# An antibody Fv against an ABM domain-containing protein

The starting design is an antibody Fv whose light chain lies along a helical face of its target, an ABM domain-containing protein from Pseudomonadota, while its heavy chain reaches onto a neighbouring strand.

Target: MIIVLGHVDIAPSDVDDFLNDIEAINPANKAGSGCLSYAVAIANRKAARLLVAERWQDQPSLSAHLARRETGAFVGKWSDRMQGEVLKYDAANERPLMA

Starting design: VH: QVQLQQWGAGLLKPSETLSLTCAVYGGLLSSYLWSWIRQPPGKGLEWIGEIDHRGRTNYNPSLKSRVTMSVDTSKNQFSLKVSSVTAADTAVYFCARSYMILGVMNVWGKGTTVTVSS VL: QSVLTQPPSASGTPGQRVSISCSGSSSLIGYLIVWWYQQLPGTAPKLLIFSNSFRPSGVPDRFSGSKSGTSASLAISGLRSEDEADYYCAALNLDSNIYVFGTGTKVTVL

The two are predicted to dock like this:
């Protein structure tokens, strides 16, 4: 399982547009996408910091998402208007918090 | 408005170590990947590797055994070393900024010509 | 091991359309994301197309990119003398973040 965690900083005036655009590429409800969960949330609206938390079944599923035309269009619009740090981690032994 | 300025020794003898530095102006090293690319005379581009502000590297497998990249966050600089050079390492060397997602190299240095004597 | 093959040259007269192919020899992941760079004589490369078909701000719309499978194409419509340059495709392996540049195409305006 791949976990993606991090943050993105954008202009405060762009927060709503960014959130709308990221929801349009959200893979979590697509059958066969391999996305187990996908969340981008406001951590600080005044500073326009957004948290990113994603879970992916495997690397090929994450790579397929990153290769989609819609993802490329998103990166094209936002890549020079955002900063931050987003990392991926290999994870094993997923279980409920209290198990 | 990010600009890259690069420098280093331009003439080397075989077996010496190539050392180049790239300084970043108008932005910080964080939030980006920083790359080196080379171009032998009359030939195409070859990606050498990338480094982030924490010093994590990813190198071209064909060069990995001879390449070391480093960062100096206090000077806002990143550097390339290529050990045991030969005439095949003669090229123009470019530094570049890449976005962390999908690796778009959208800012390039002007290049440094390195010649390895035969 | 990955090789991105381009024709060594392409030519046209002003106003014509010129296309440059970029094809991969093999890839384990089956998906390539392609960039295109223009290199004018004596200069550093300039990003022309990213993510297969997307133009950065300031790149004329007569430049277009496309991709099908492991093959990509750059088209220059309305060819101008200032388009005489070397053109490189590049691809990213999304699993390893290894970049490969194509063999390069010299475009000549006749």
């Amino acid at each position: 399982m791949i976990i993606v965690l991090g943050h993105v900083d954008i202009a405060p005036s762009d927060v709503d547009d960014f959130l709308n655009d990221i929801e349009a590429i959200n893979p979590a409800n697509k059958a066969g996408s391999g996305c187990l969960s996908y969340a981008v949330a406001i951590a600080n609206r005044k500073a326009a910091r957004l948290l990113v938390a994603e879970r992916w079944q495997d690397q090929p599923s994450l790579s397929a998402h990153l290769a989609r035309r819609e993802t490329g269009a998103f990166v094209g619009k936002w890549s020079d208007r955002m900063q931050g740090e987003v990392l991926k981690y290999d994870a094993a032994n997923e279980r409920p918090l209290m198990a | 408005q990010v600009q890259l300025q690069q420098w280093g020794a331009g003439l080397l003898k075989p077996s010496e170590t190539l050392s180049l530095t790239c300084a970043v102006y108008g932005g910080l090293l964080s939030s980006y990947l920083w790359s080196w690319i080379r171009q032998p005379p009359g030939k195409g581009l070859e990606w050498i590797g990338e480094i982030d502000h924490r010093g994590r590297t990813n190198y071209n497998p064909s060069l990995k055994s001879r390449v070391t990249m480093s960062v100096d966050t206090s000077k806002n600089q990143f550097s390339l070393k290529v050990s045991s050079v030969t005439a095949a390492d003669t090229a123009v060397y470019f530094c570049a900024r890449s976005y962390m997602i999908l690796g778009v190299m959208n800012v390039w240095g002007k290049g440094t010509t390195v010649t390895v004597s035969s | 091991q990955s090789v991105l093959t381009q024709p060594p040259s392409a030519s046209g007269t002003p106003g014509q359309r010129v296309s440059i192919s970029c094809s991969g020899s093999s890839s384990l992941i089956g998906y390539l994301i392609v960039w295109w760079y223009q290199q004018l004589p004596g200069t550093a490369p300039k990003l022309l197309i990213f993510s297969n078909s997307f133009r950065p701000s300031g790149v004329p719309d007569r430049f277009s990119g496309s991709k099908s499978g492991t093959s990509a194409s750059l088209a220059i419509s309305g060819l101008r003398s200032e388009d005489e340059a070397d053109y490189y495709c590049a691809a990213l392996n999304l699993d390893s973040n290894i970049y490969v540049f194509g063999t390069g195409t010299k475009v000549t305006v006749l």

All structures and binding changes here are computational predictions, with no laboratory measurement behind them. Residues are numbered sequentially along each chain, not by an antibody scheme.

On the helical face, light L94 and D95 meet target S63, light Y31 and I33 rest on target A67, and light F50 and F54 cover target G76. Heavy L102 lies against target L66 and V75, and heavy Y99 against target S79. On the strand, heavy S31 hydrogen-bonds to the backbone of target G84, and heavy R56 forms a salt bridge with target E85.

## The helical face

The first candidate, light I33G in CDR-L1, underperforms the starting design in silico. The isoleucine sits against target A67, and glycine presumably gives up that nonpolar contact, although the new pose is too uncertain to confirm this. The starting design remains the reference, meaning the best design so far.

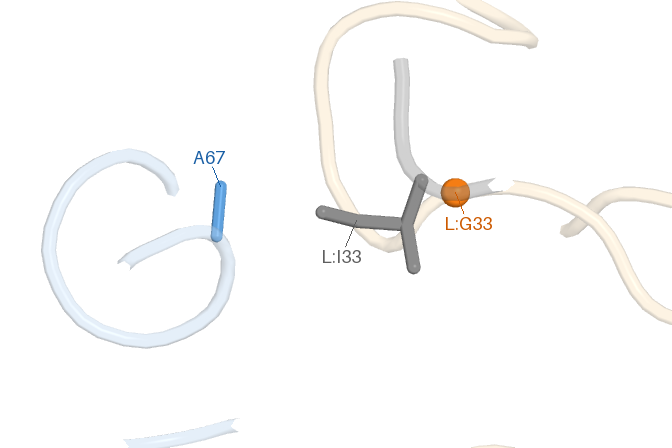
Light I33G beside target A67, with the old side chain in gray, the new in orange and the target's residues in blue. Here and below, any dashes link polar atoms that lie close in one sampled model; a bond that most other predictions lack is treated as absent in the text.

With heavy L102R in CDR-H3, computed binding goes down sharply. Leucine contacts target L66 and V75, whereas the arginine cannot be placed reliably. A long, charged side chain is probably a poor match for this hydrophobic patch.

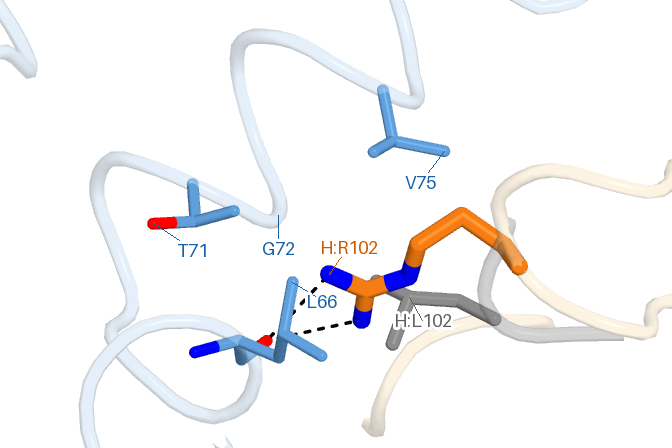
Heavy L102R with target L66, T71, G72 and V75.

Light S53D in CDR-L2 outperforms the reference in silico by a wide margin. Serine has no consistent partner, but aspartate forms a salt bridge with target R69, and this charge pairing is the likely source of the gain. Elsewhere, heavy I101 settles against target V75, and heavy S31 loses its packing against target G84 while keeping the hydrogen bond. This candidate becomes the reference, so the swap is carried forward.

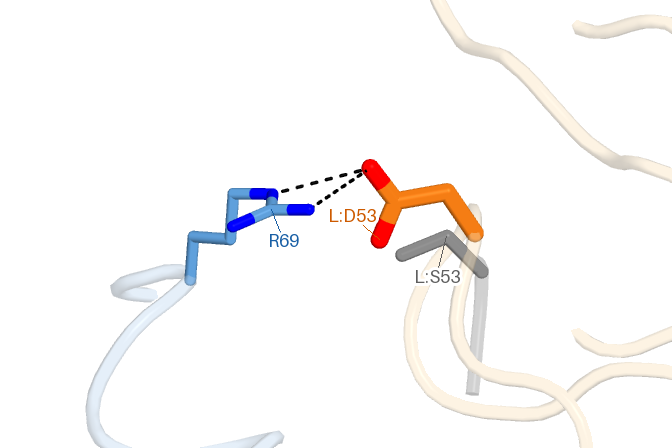
Light S53D beside target R69.

Computed binding falls with light L94Y in CDR-L3. In the new reference, leucine touches target S63, L66 and A67; tyrosine loses A67, and heavy I101 parts from target V75. The larger ring seems to fit this stretch of helix less well.

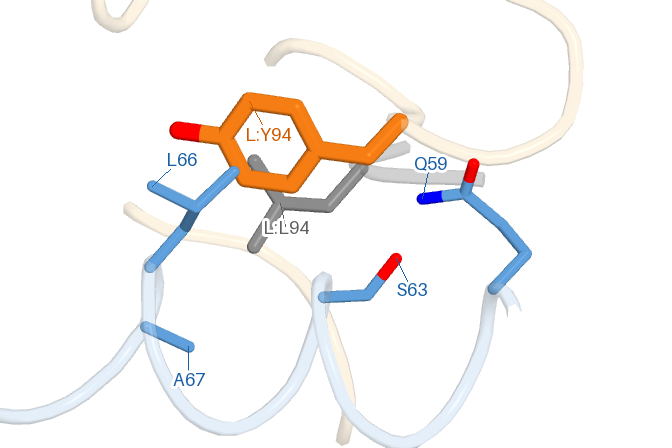
Light L94Y with target Q59, S63, L66 and A67.

## The heavy chain between helix and strand

Heavy Y99T in CDR-H3 leaves computed binding about level and is not retained. Tyrosine lies against target S79 and D80 and hydrogen-bonds to the latter. Threonine keeps only S79, while heavy I101 picks up target M82. Either the hydrogen bond contributes little or the new contact offsets its loss.

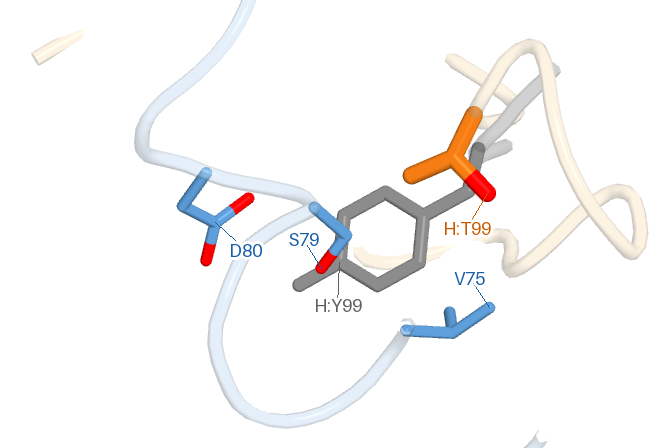
Heavy Y99T with target V75, S79 and D80.

The candidate carrying heavy S31Y in CDR-H1 underperforms in silico. Tyrosine rests on target Q83 and G84 but lacks serine's hydrogen bond to the G84 backbone. A hydroxyl on a short side chain appears to suit this strand better than a broad ring.

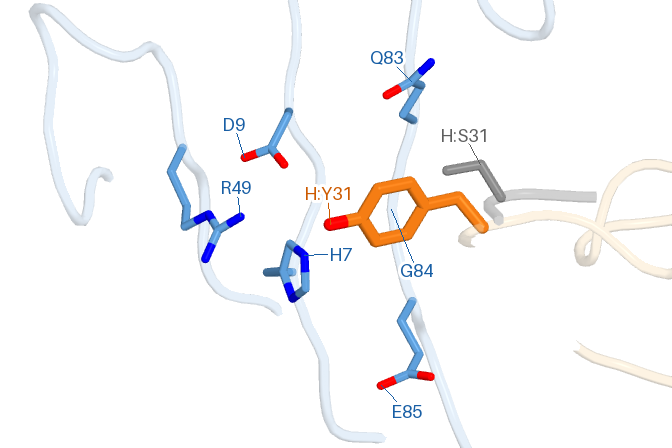
Heavy S31Y among target residues including Q83, G84 and E85.

Next door, heavy Y32D makes little difference to computed binding, and the reference stands. Tyrosine only grazes target S79 and D80, and aspartate finds no lasting partner. Heavy S31 loses its backbone hydrogen bond, perhaps compensated by new contacts from heavy M100 to target G84 and from light Y31 to target P60 and S63.

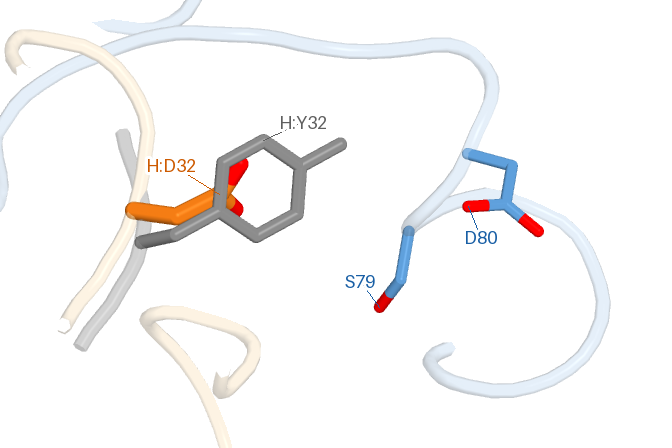
Heavy Y32D near target S79 and D80.

Heavy L102G lowers computed binding. Leucine's packing against target L66 and V75 shrinks to a faint contact with V75, and light D95 no longer rests on target Q59. Taken with the arginine result, this suggests that the patch needs nonpolar bulk.

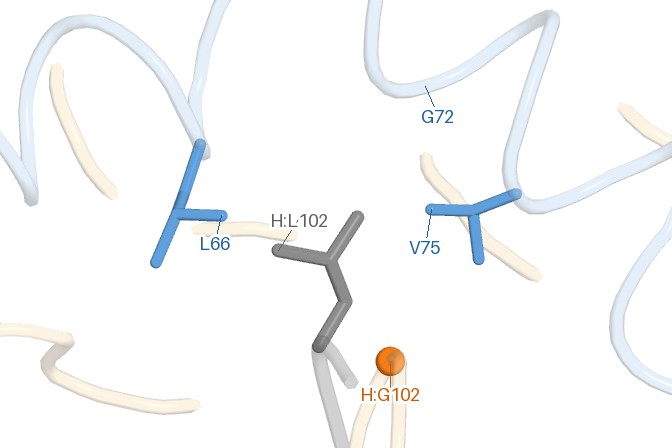
Heavy L102G with target L66, G72 and V75.

## The polar edges of the site

Light D95Y in CDR-L3 underperforms the reference in silico. Aspartate touches target Q59 and hydrogen-bonds to target S63, whereas tyrosine spreads over Q59, P60 and S63 without that bond. Light F54 also shifts from target R69 and G72 to G76. The wider packing apparently fails to repay these losses.

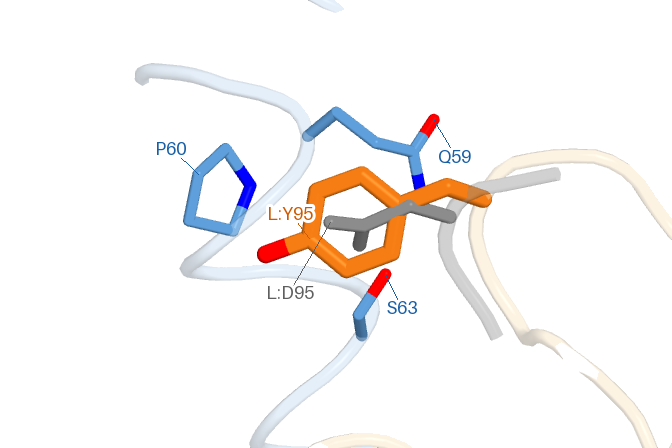
Light D95Y with target Q59, P60 and S63.

At the strand end, heavy S31R sends computed binding down. Arginine still touches target Q83, but its hydrogen bond goes to the backbone of target D80 instead of G84. Heavy Y32 gains a bond to target D80, and light Y31 reaches target P60 and S63, so added contacts alone do not ensure a better prediction.

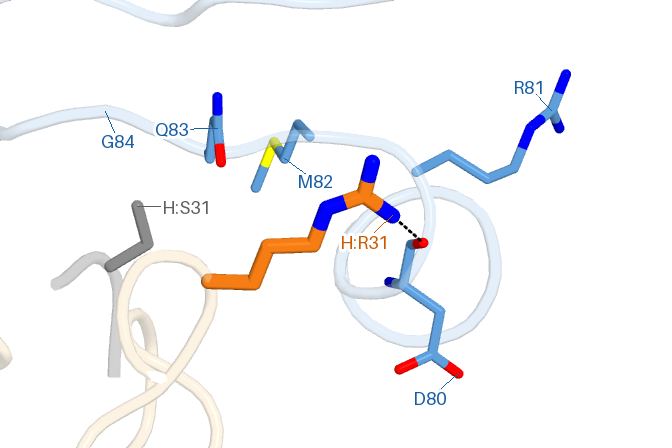
Heavy S31R alongside target D80 through G84.

Heavy N106H in CDR-H3 performs on a par with the reference in silico and is set aside. Both side chains only brush target D80, a loop residue. Heavy R97 loses its salt bridge to that residue, heavy I101 leaves target V75, and light F54 leaves target R69. The contacts do not explain why these losses are tolerated.

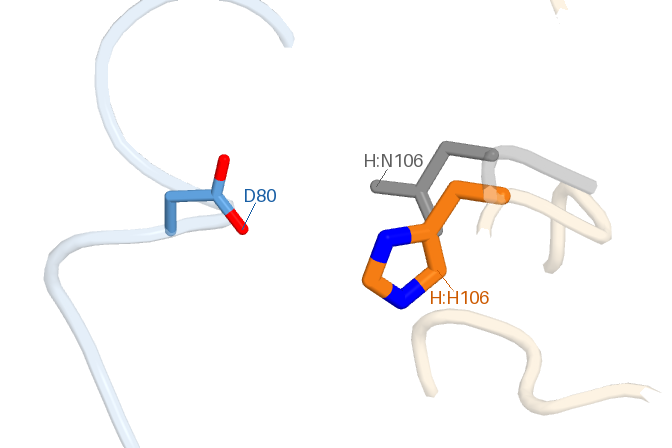
Heavy N106H near target D80.

Computed binding goes down with heavy S31D. Aspartate stays against target Q83 without bonding to the G84 backbone, and heavy L102 loses target L66. All three replacements for this serine forfeit the bond and fare worse, which suggests that it helps, though the neutral heavy Y32D candidate shows that its loss can be tolerated.

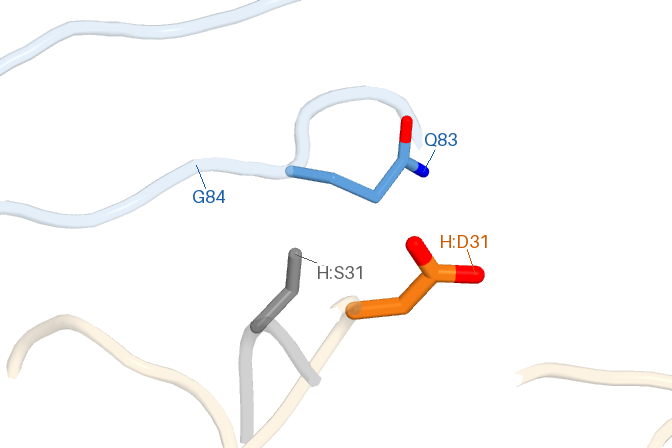
Heavy S31D with target Q83 and G84.

## Light CDR-L2 and CDR-L1

Light S51G underperforms in silico. Serine and glycine alike make only marginal contact with target G72, so the cause may be indirect. Light F54 slides from target R69 and G72 to G76, as it does with light D95Y, possibly because glycine loosens the loop. This comes despite new packing of heavy S31 on target G84 and a backbone hydrogen bond between light L94 and target Q59.

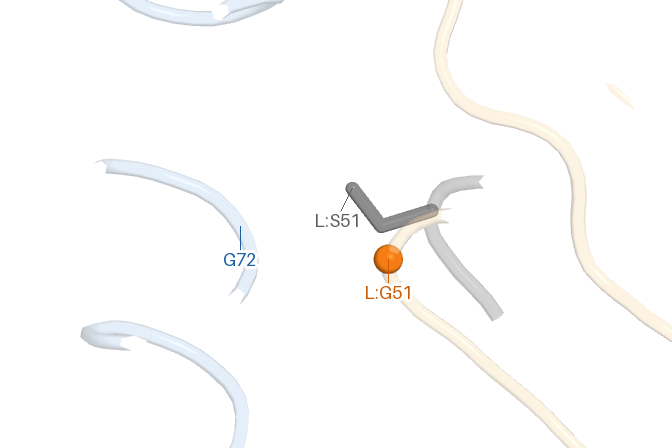
Light S51G near target G72.

With light Y31M, computed binding is essentially unchanged, and the swap is dropped. Although the tyrosine touches target A67 in the starting design, it has no stable contact in the reference, and methionine makes none either.

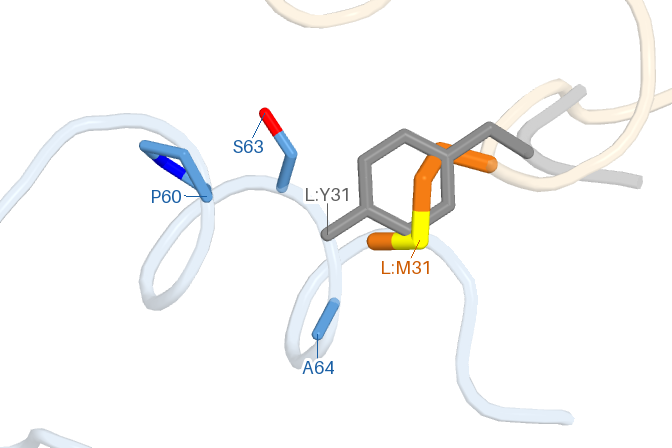
Light Y31M with target P60, S63 and A64.

With light F54L, computed binding goes up. Leucine covers the same target residues as phenylalanine: R69, G72 and A73. Its neighbour, light D53, now packs against target R69 in addition to their salt bridge, while heavy Y32 hydrogen-bonds to target D80 and heavy Y99 reaches target V75. The smaller side chain may let both chains seat more closely. This candidate becomes the reference.

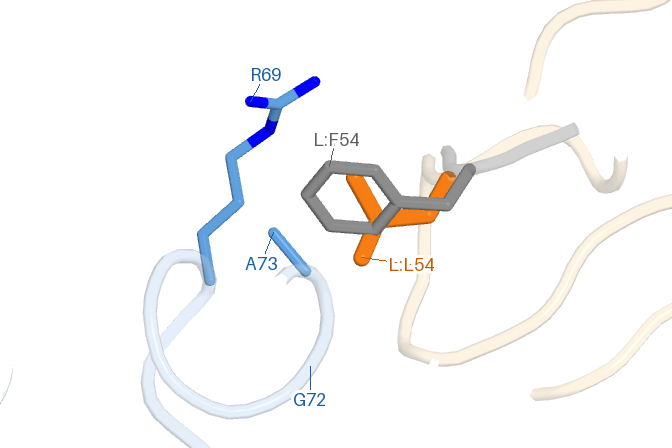
Light F54L with target R69, G72 and A73.

Light Y31K roughly matches that reference in silico and is not kept. Neither tyrosine nor lysine holds a contact with the target, in keeping with the methionine result.

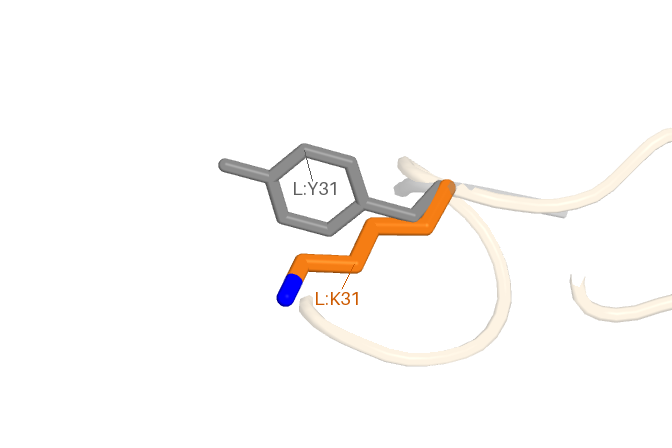
Light Y31K, with no target residue close enough to be drawn.

## The interface as a whole

The best design carries light S53D + F54L and far outperforms the starting design in silico, with a confidently predicted interface.

Final design: VH: QVQLQQWGAGLLKPSETLSLTCAVYGGLLSSYLWSWIRQPPGKGLEWIGEIDHRGRTNYNPSLKSRVTMSVDTSKNQFSLKVSSVTAADTAVYFCARSYMILGVMNVWGKGTTVTVSS VL: QSVLTQPPSASGTPGQRVSISCSGSSSLIGYLIVWWYQQLPGTAPKLLIFSNDLRPSGVPDRFSGSKSGTSASLAISGLRSEDEADYYCAALNLDSNIYVFGTGTKVTVL

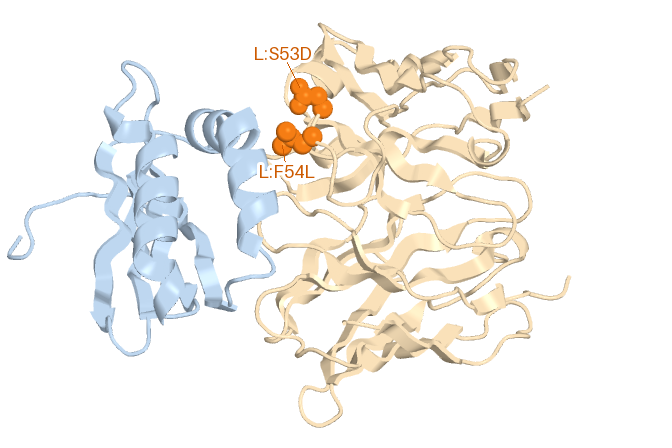
The final complex, with the target in pale blue, the binder in pale orange and the side chains of light S53D + F54L as orange spheres.

The predictions favor an acidic side chain at light 53 to pair with target R69, and leucine over phenylalanine beside it at light 54. Along the helical face they favor aliphatic side chains: heavy L102 on target L66 and V75, and light I33 and L94 around target A67. At the edges they favor short hydrogen-bonding residues, light D95 for target S63 and heavy S31 for the backbone of target G84. Heavy R56 keeps its salt bridge to target E85, but no swap tests its value. Light 31 and heavy 32, 99 and 106 tolerate the replacements tried, without gain.

The predictions weigh most strongly against arginine at heavy 102. They also disfavor glycine at heavy 102, light 33 or light 51, tyrosine at light 94 or 95, and tyrosine, arginine or aspartate at heavy 31.